# A minibinder against a dinoflagellate phosphatase domain

A tryptophan, bearing the largest aromatic side chain a protein can offer, sat in a loop at one end of the binding site. It belonged to the target, an inositol polyphosphate-related phosphatase domain-containing protein from Dinophyceae, possibly represented here by a single domain. All structures were computer models, and all effects on binding were predicted from them rather than measured.

Target sequence: MWPLFEEAAIHFPPTYKFDAHTARYDSSKKQRVPSWTDRILWKRDPHIRPVAYHSVEGMQCSDHRPIFAQFEVQVDLSNWEGPDEDVPDSRRCWSSS

Starting binder, 88 residues: QLRVTLDIWLFPDGRVIVLGTIPNRPISRSERERFRYAIFRTVRKIPADPNRRDRRKSSHFLSKNNMTMTLRRYPAGAADADADADAQ

Predicted complex (target, then binder):
Amino acid sequence: MWPLFEEAAIHFPPTYKFDAHTARYDSSKKQRVPSWTDRILWKRDPHIRPVAYHSVEGMQCSDHRPIFAQFEVQVDLSNWEGPDEDVPDSRRCWSSS
Amino acid sequence: QLRVTLDIWLFPDGRVIVLGTIPNRPISRSERERFRYAIFRTVRKIPADPNRRDRRKSSHFLSKNNMTMTLRRYPAGAADADADADAQ
Repeated sequence: MWPLFEEAAIHFPPTYKFDAHTARYDSSKKQRVPSWTDRILWKRDPHIRPVAYHSVEGMQCSDHRPIFAQFEVQVDLSNWEGPDEDVPDSRRCWSSS
Repeated sequence: QLRVTLDIWLFPDGRVIVLGTIPNRPISRSERERFRYAIFRTVRKIPADPNRRDRRKSSHFLSKNNMTMTLRRYPAGAADADADADAQ
């Protein structure tokens, strides 16, 4: 069942739902219960080791806080074959922002 | 083998930024370009819906090493405390 995906321990407060531009959770009539709606998981792999997992509490312009994860990854470049690998074409699919 | 540090940010609007750092040796321009092929698909916020199954997206990074990373956005409970089940 669980060889599929892992998640690091969550040691940060719920990332949703804030009143924007404040540190206060939802004060509207809904009074939404704070929750961790945004998550980062990885497929279990002996070459992937989690290093960090936390919210970005200083970015308050939204009703969500951003989240951050850091991994250490072992990569074998000796088998690199050029453009016919499964890596998606960077011209079509990528945003650095 | 090369050890890479990946930093991943998931922003509220669904944008994902991935930065790779090679801490243990200089790398060539060609190697740096190969690390720029990383893709993460953002799991959009899904409204609570009893007939909708939680769908997860997967992303494939550095496919030569058969490595996969997935970003997930779980639905917030609209009138439901079940979203707090992950709070430990």

That tryptophan, target W80, met R34 and Y37 of the binder's helix. The binder's first strand paired with target residues I67 to V75, while its fourth ran along target T37 to K43. Each mutant was made from, and compared with, the best design so far, called the incumbent.

## T70I

Should T70I be adopted, the prediction ran, the target would be held about equally tightly. In the fourth strand, threonine and isoleucine both rested on target F5 and made a backbone hydrogen bond to target L41. Both are β-branched and suit strands, and the hydroxyl appeared dispensable. The pose shifted, and the mutant was set aside.

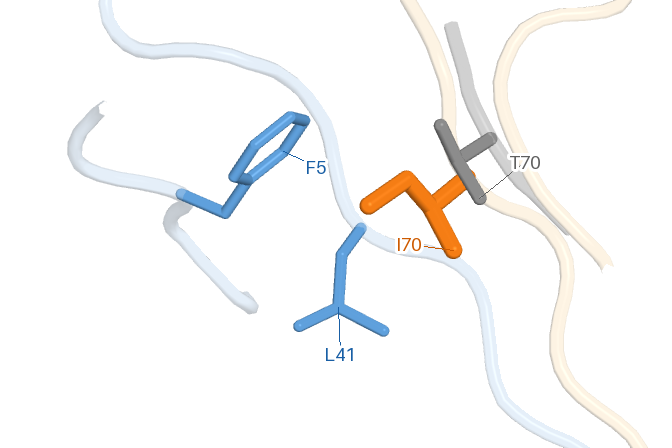
T70I beside target F5 and L41, with the old side chain gray, the new one orange and target residues blue. Throughout, dashed lines are the polar contacts of just the one model drawn; some don't hold up in repeat predictions, and the text doesn't count them.

## R73K and A87G

Our model suggested that R73K with A87G did not appreciably affect recognition. Binder R73, in the fourth strand, had formed a salt bridge with target D38 and a hydrogen bond with target H64; A87, in the tail, had touched target W36. Neither replacement kept a lasting contact, but the binder adopted a different pose, which may have compensated. The incumbent stayed.

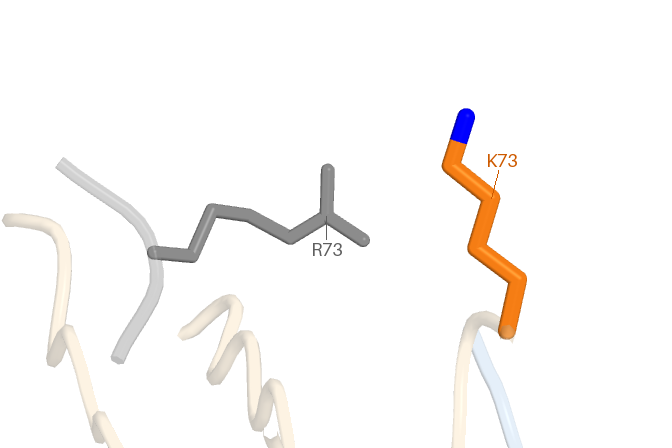
R73K, with the old binder laid onto the new pose and no target residue close enough to draw.

## T5R and P23K

Adding T5R and P23K was expected to make binding tighter. In the first strand, arginine kept threonine's contact with target Q70 and reached far enough to form a salt bridge with target E72. The loop lysine grazed that same glutamate, where proline had made no regular contact. Positive charge plausibly suited this acidic spot, although neither substitution was tested alone.

The pose also shifted. Binder T42 now lay against target I48 and V73, and binder K45 bonded to the backbone of target K43, roles previously played by the fourth strand. This mutant became the incumbent.

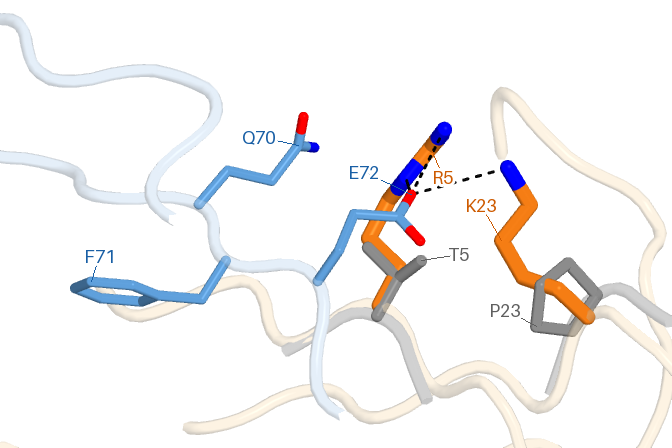
T5R and P23K near target Q70, F71 and E72.

## P47L

With P47L adopted, the target was predicted to be held more tightly. Proline, at the end of the binder's helix, had by now come to touch target F5 and bond to the backbone of target L41. Leucine kept both interactions and also packed against L41, while a shift in pose brought binder F40 onto target V87 and P88. A longer nonpolar side chain and a less constrained backbone could each have helped. The substitution was carried forward.

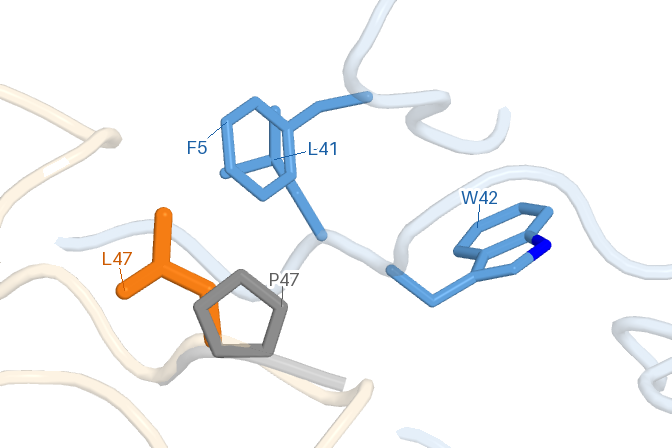
P47L beside target F5, L41 and W42.

## Q1H and L71M

The model indicated that Q1H with L71M left recognition much as it was. At the binder's N-terminus, histidine added target Q74 to glutamine's contact with target D76. In the fourth strand, L71 had come to lie against target W94 and bond to target S95, and methionine kept neither contact as the pose moved. Gain and loss may have cancelled, and neither substitution was kept.

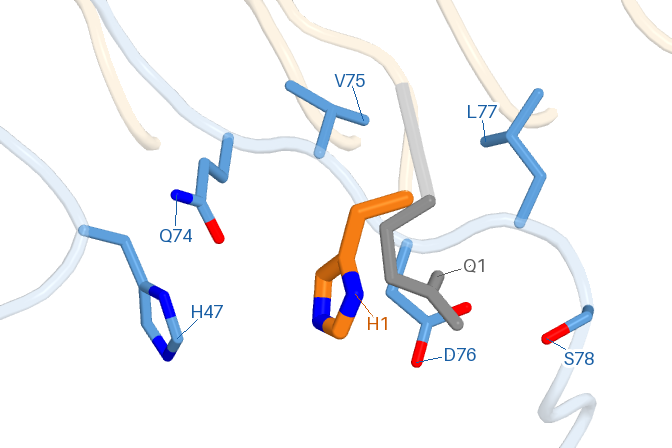
Q1H among target residues including Q74, V75 and D76.

## L47V and Q88F

Adding L47V and Q88F was expected to make little difference to binding. The shorter valine retained target F5 and the backbone bond to target L41 but no longer packed on L41, suggesting that this extra packing was not essential. The binder's last residue stayed free of the target as either glutamine or phenylalanine. The incumbent stood.

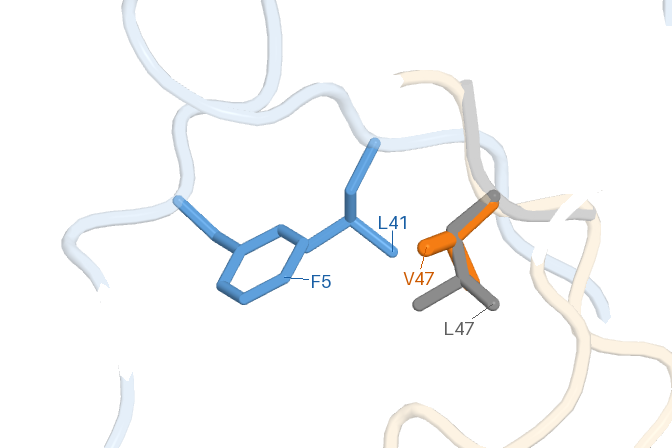
L47V next to target F5 and L41.

## R3K

Were R3K adopted, the predicted hold on the target would be about the same. The first-strand arginine had formed a salt bridge with target E72, whereas lysine only brushed E72 and V73. Retaining the positive charge may have sufficed, or a new bridge from binder R41 to target E85 may have compensated. Arginine was retained.

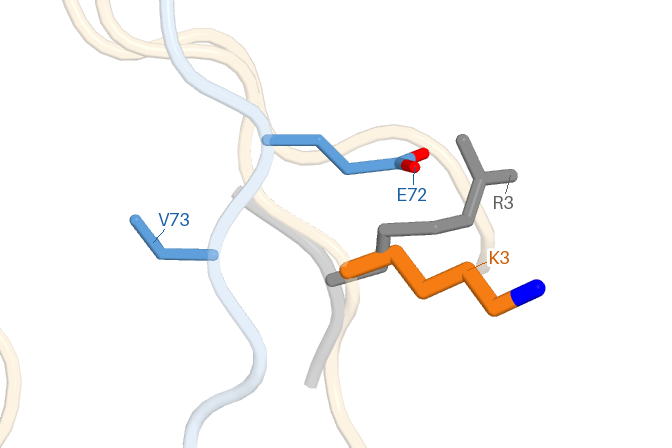
R3K near target E72 and V73.

## R73L

Our model suggested that R73L had no real effect on recognition. This fourth-strand arginine had already lost its original partners, and leucine found none despite a shift in pose. Trading charge for hydrocarbon apparently mattered little here, and the incumbent remained.

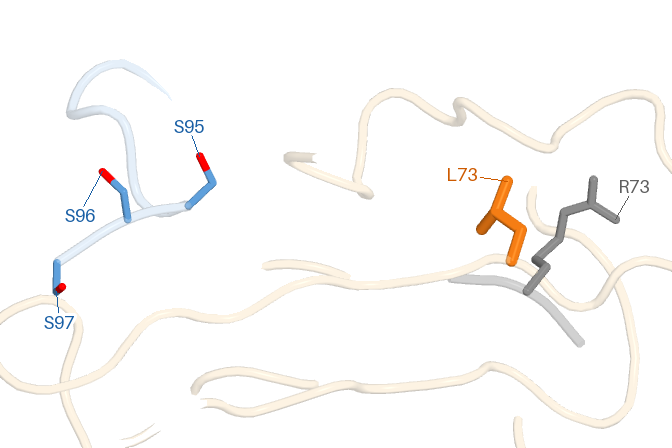
R73L with target S95, S96 and S97.

## R5T and L47P

Adding R5T and L47P was predicted to make binding weaker. Threonine still touched target Q70, as arginine had, but lacked its charge. Proline kept target F5 and lost both the packing and the backbone bond to target L41 in a shifted pose. The two reversions left only P23K, which evidently could not sustain the earlier gains alone. The mutant was discarded.

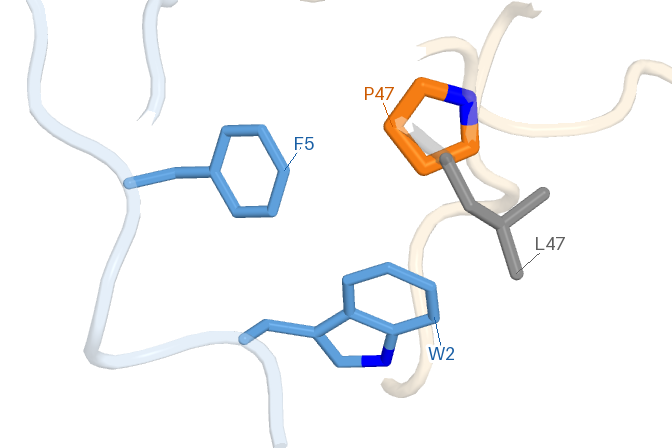
L47P near target W2 and F5, with the old binder laid onto the new pose.

## P26R and T68I

With P26R and T68I in place, the computed hold on the target was tighter. The contacts did not explain why. Binder position 26, in a loop, had no stable partner before or after, and isoleucine lost the fourth-strand threonine's faint contact with target R92. The pose shifted, and binder F40 left target V87 and P88. An indirect effect on the binder's conformation was possible, but neither substitution could be singled out. Both passed into the new incumbent.

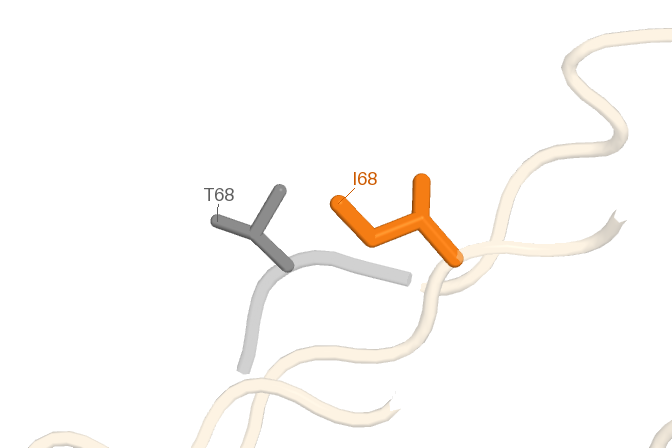
T68I, with the old binder laid onto the new pose and no target residue within drawing range.

## R29K

According to the model, R29K left recognition essentially unchanged. Neither side chain at this helix position engaged the target, and the exchange preserved the charge. It was not taken up.

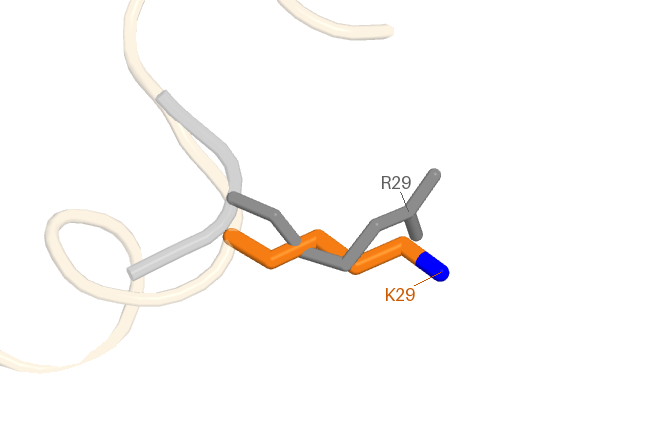
R29K, with no target residue near enough to draw.

## R15A and R56I

Adding R15A and R56I was expected to leave binding about as tight. Both arginines, in the binder's second and third strands, had lacked regular target contacts. Alanine made none either, while isoleucine found a nonpolar partner in target P88. Binder R5 also regained its salt bridge to target E72, yet these additions brought no clear advantage, and the incumbent stayed.

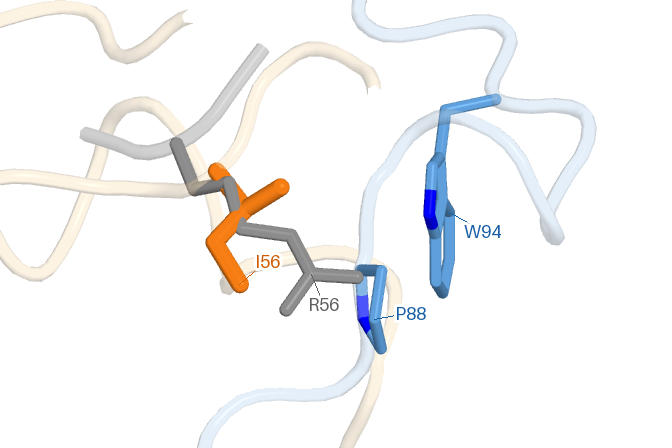
R56I near target P88 and W94.

## R25S

Should R25S be adopted, the target would be held about as tightly, by prediction. The loop arginine had only grazed target L77, and the small serine made no lasting contact, so there was probably little to lose. The substitution was left behind.

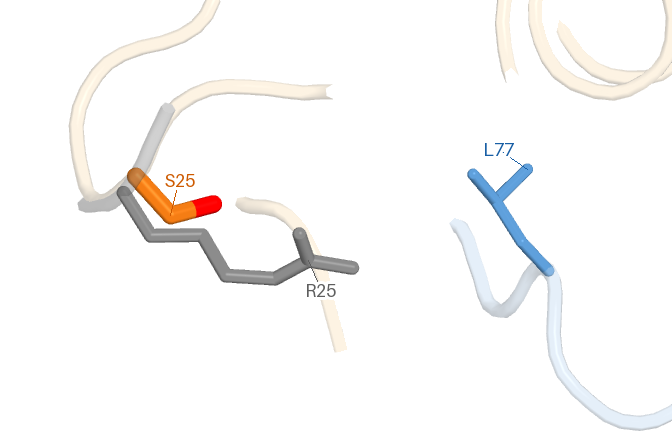
R25S near target L77.

## P12V and L47M

Our model suggested that P12V with L47M hindered recognition. Just past the first strand, valine kept proline's contacts with target S62, H64 and P66 and added R65. Methionine packed on target F5 and L41 and bonded to the L41 backbone, whereas leucine by then scarcely reached L41.

Despite these additions, the pose shifted and binder L10 lost target I40. Proline's rigidity may have helped position the strand's end, although methionine could equally have been responsible. The mutant was rejected.

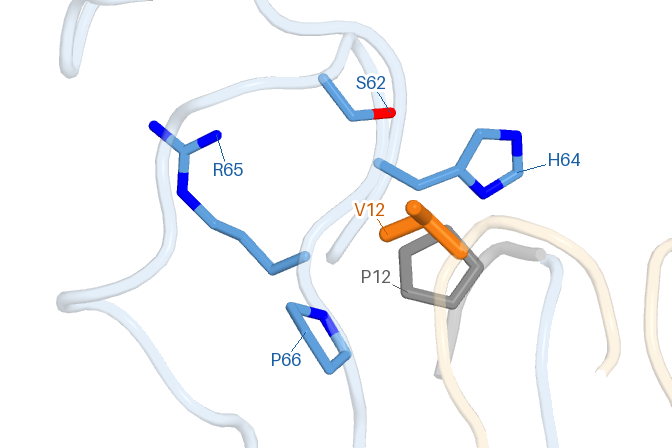
P12V beside target S62, H64, R65 and P66.

## R3E and V4L

Adding R3E and V4L was predicted to weaken binding. Glutamate abolished the salt bridge to target E72 and only skimmed target V73 and Q74. Leucine kept valine's backbone bond and packing with V73 and extended to target V75, while binder L10 again lost target I40. Since R3K had shed the same bridge without penalty, repulsion between glutamates was a likelier cause than the missing bridge, though the bulkier leucine may have contributed. Neither was kept.

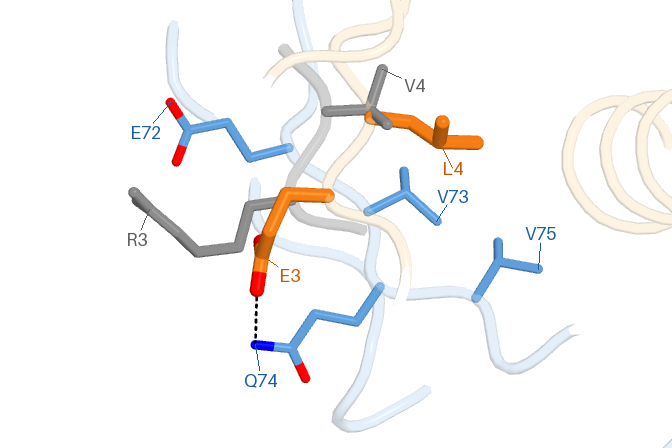
R3E and V4L along target E72, V73, Q74 and V75.

## G20A and R29K

With G20A and R29K adopted, the modelled grip on the target was about the same. Neither position, in the second strand and the helix respectively, engaged the target before or after. The added methyl group seemed to be tolerated, and the incumbent remained.

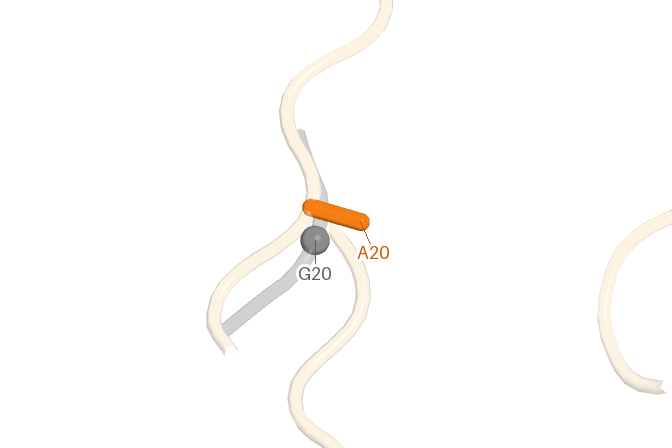
G20A, with no target residue close enough to be shown.

## What the target asks of a binder

The best design carried T5R, P23K, P26R, P47L and T68I. It was predicted to bind far better than the starting design, with a confidently modelled interface.

Final sequence: QLRVRLDIWLFPDGRVIVLGTIKNRRISRSERERFRYAIFRTVRKILADPNRRDRRKSSHFLSKNNMIMTLRRYPAGAADADADADAQ

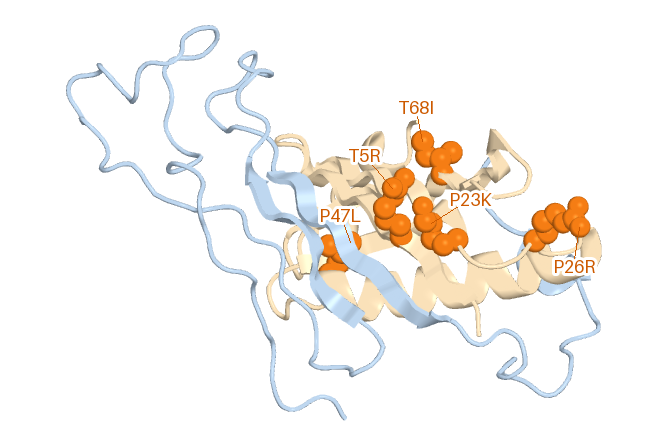
The final complex, with the target pale blue, the binder pale orange and side chains that differ from the start as orange spheres.

The predictions favored a binder that pairs a strand with the target's. Binder L2, V4, L6, I8 and L10 made backbone bonds to target V75, V73, F71, A69 and I67, and offered aliphatic side chains to the neighbouring nonpolar surface. Between them, R3 and R5 supplied positive charge near target E72, and D7 hydrogen-bonded to target Q70. Aromatic W9 and F11 covered target F68, M59 and P66, with P12 closing the strand.

The binder's helix supplied the other main surface. Its R34 and Y37 lay against target W80, F35 against target L77, and T42 and I46 against target I48, while K45 formed a salt bridge with target D45. At binder position 47 the predictions preferred leucine to proline, and valine appeared acceptable.

They argued against returning binder positions 5 and 47 to threonine and proline. They also cautioned against an acid at position 3 and against replacing P12, although each was tested only with a second substitution. Extra contacts alone were an unreliable guide to predicted binding.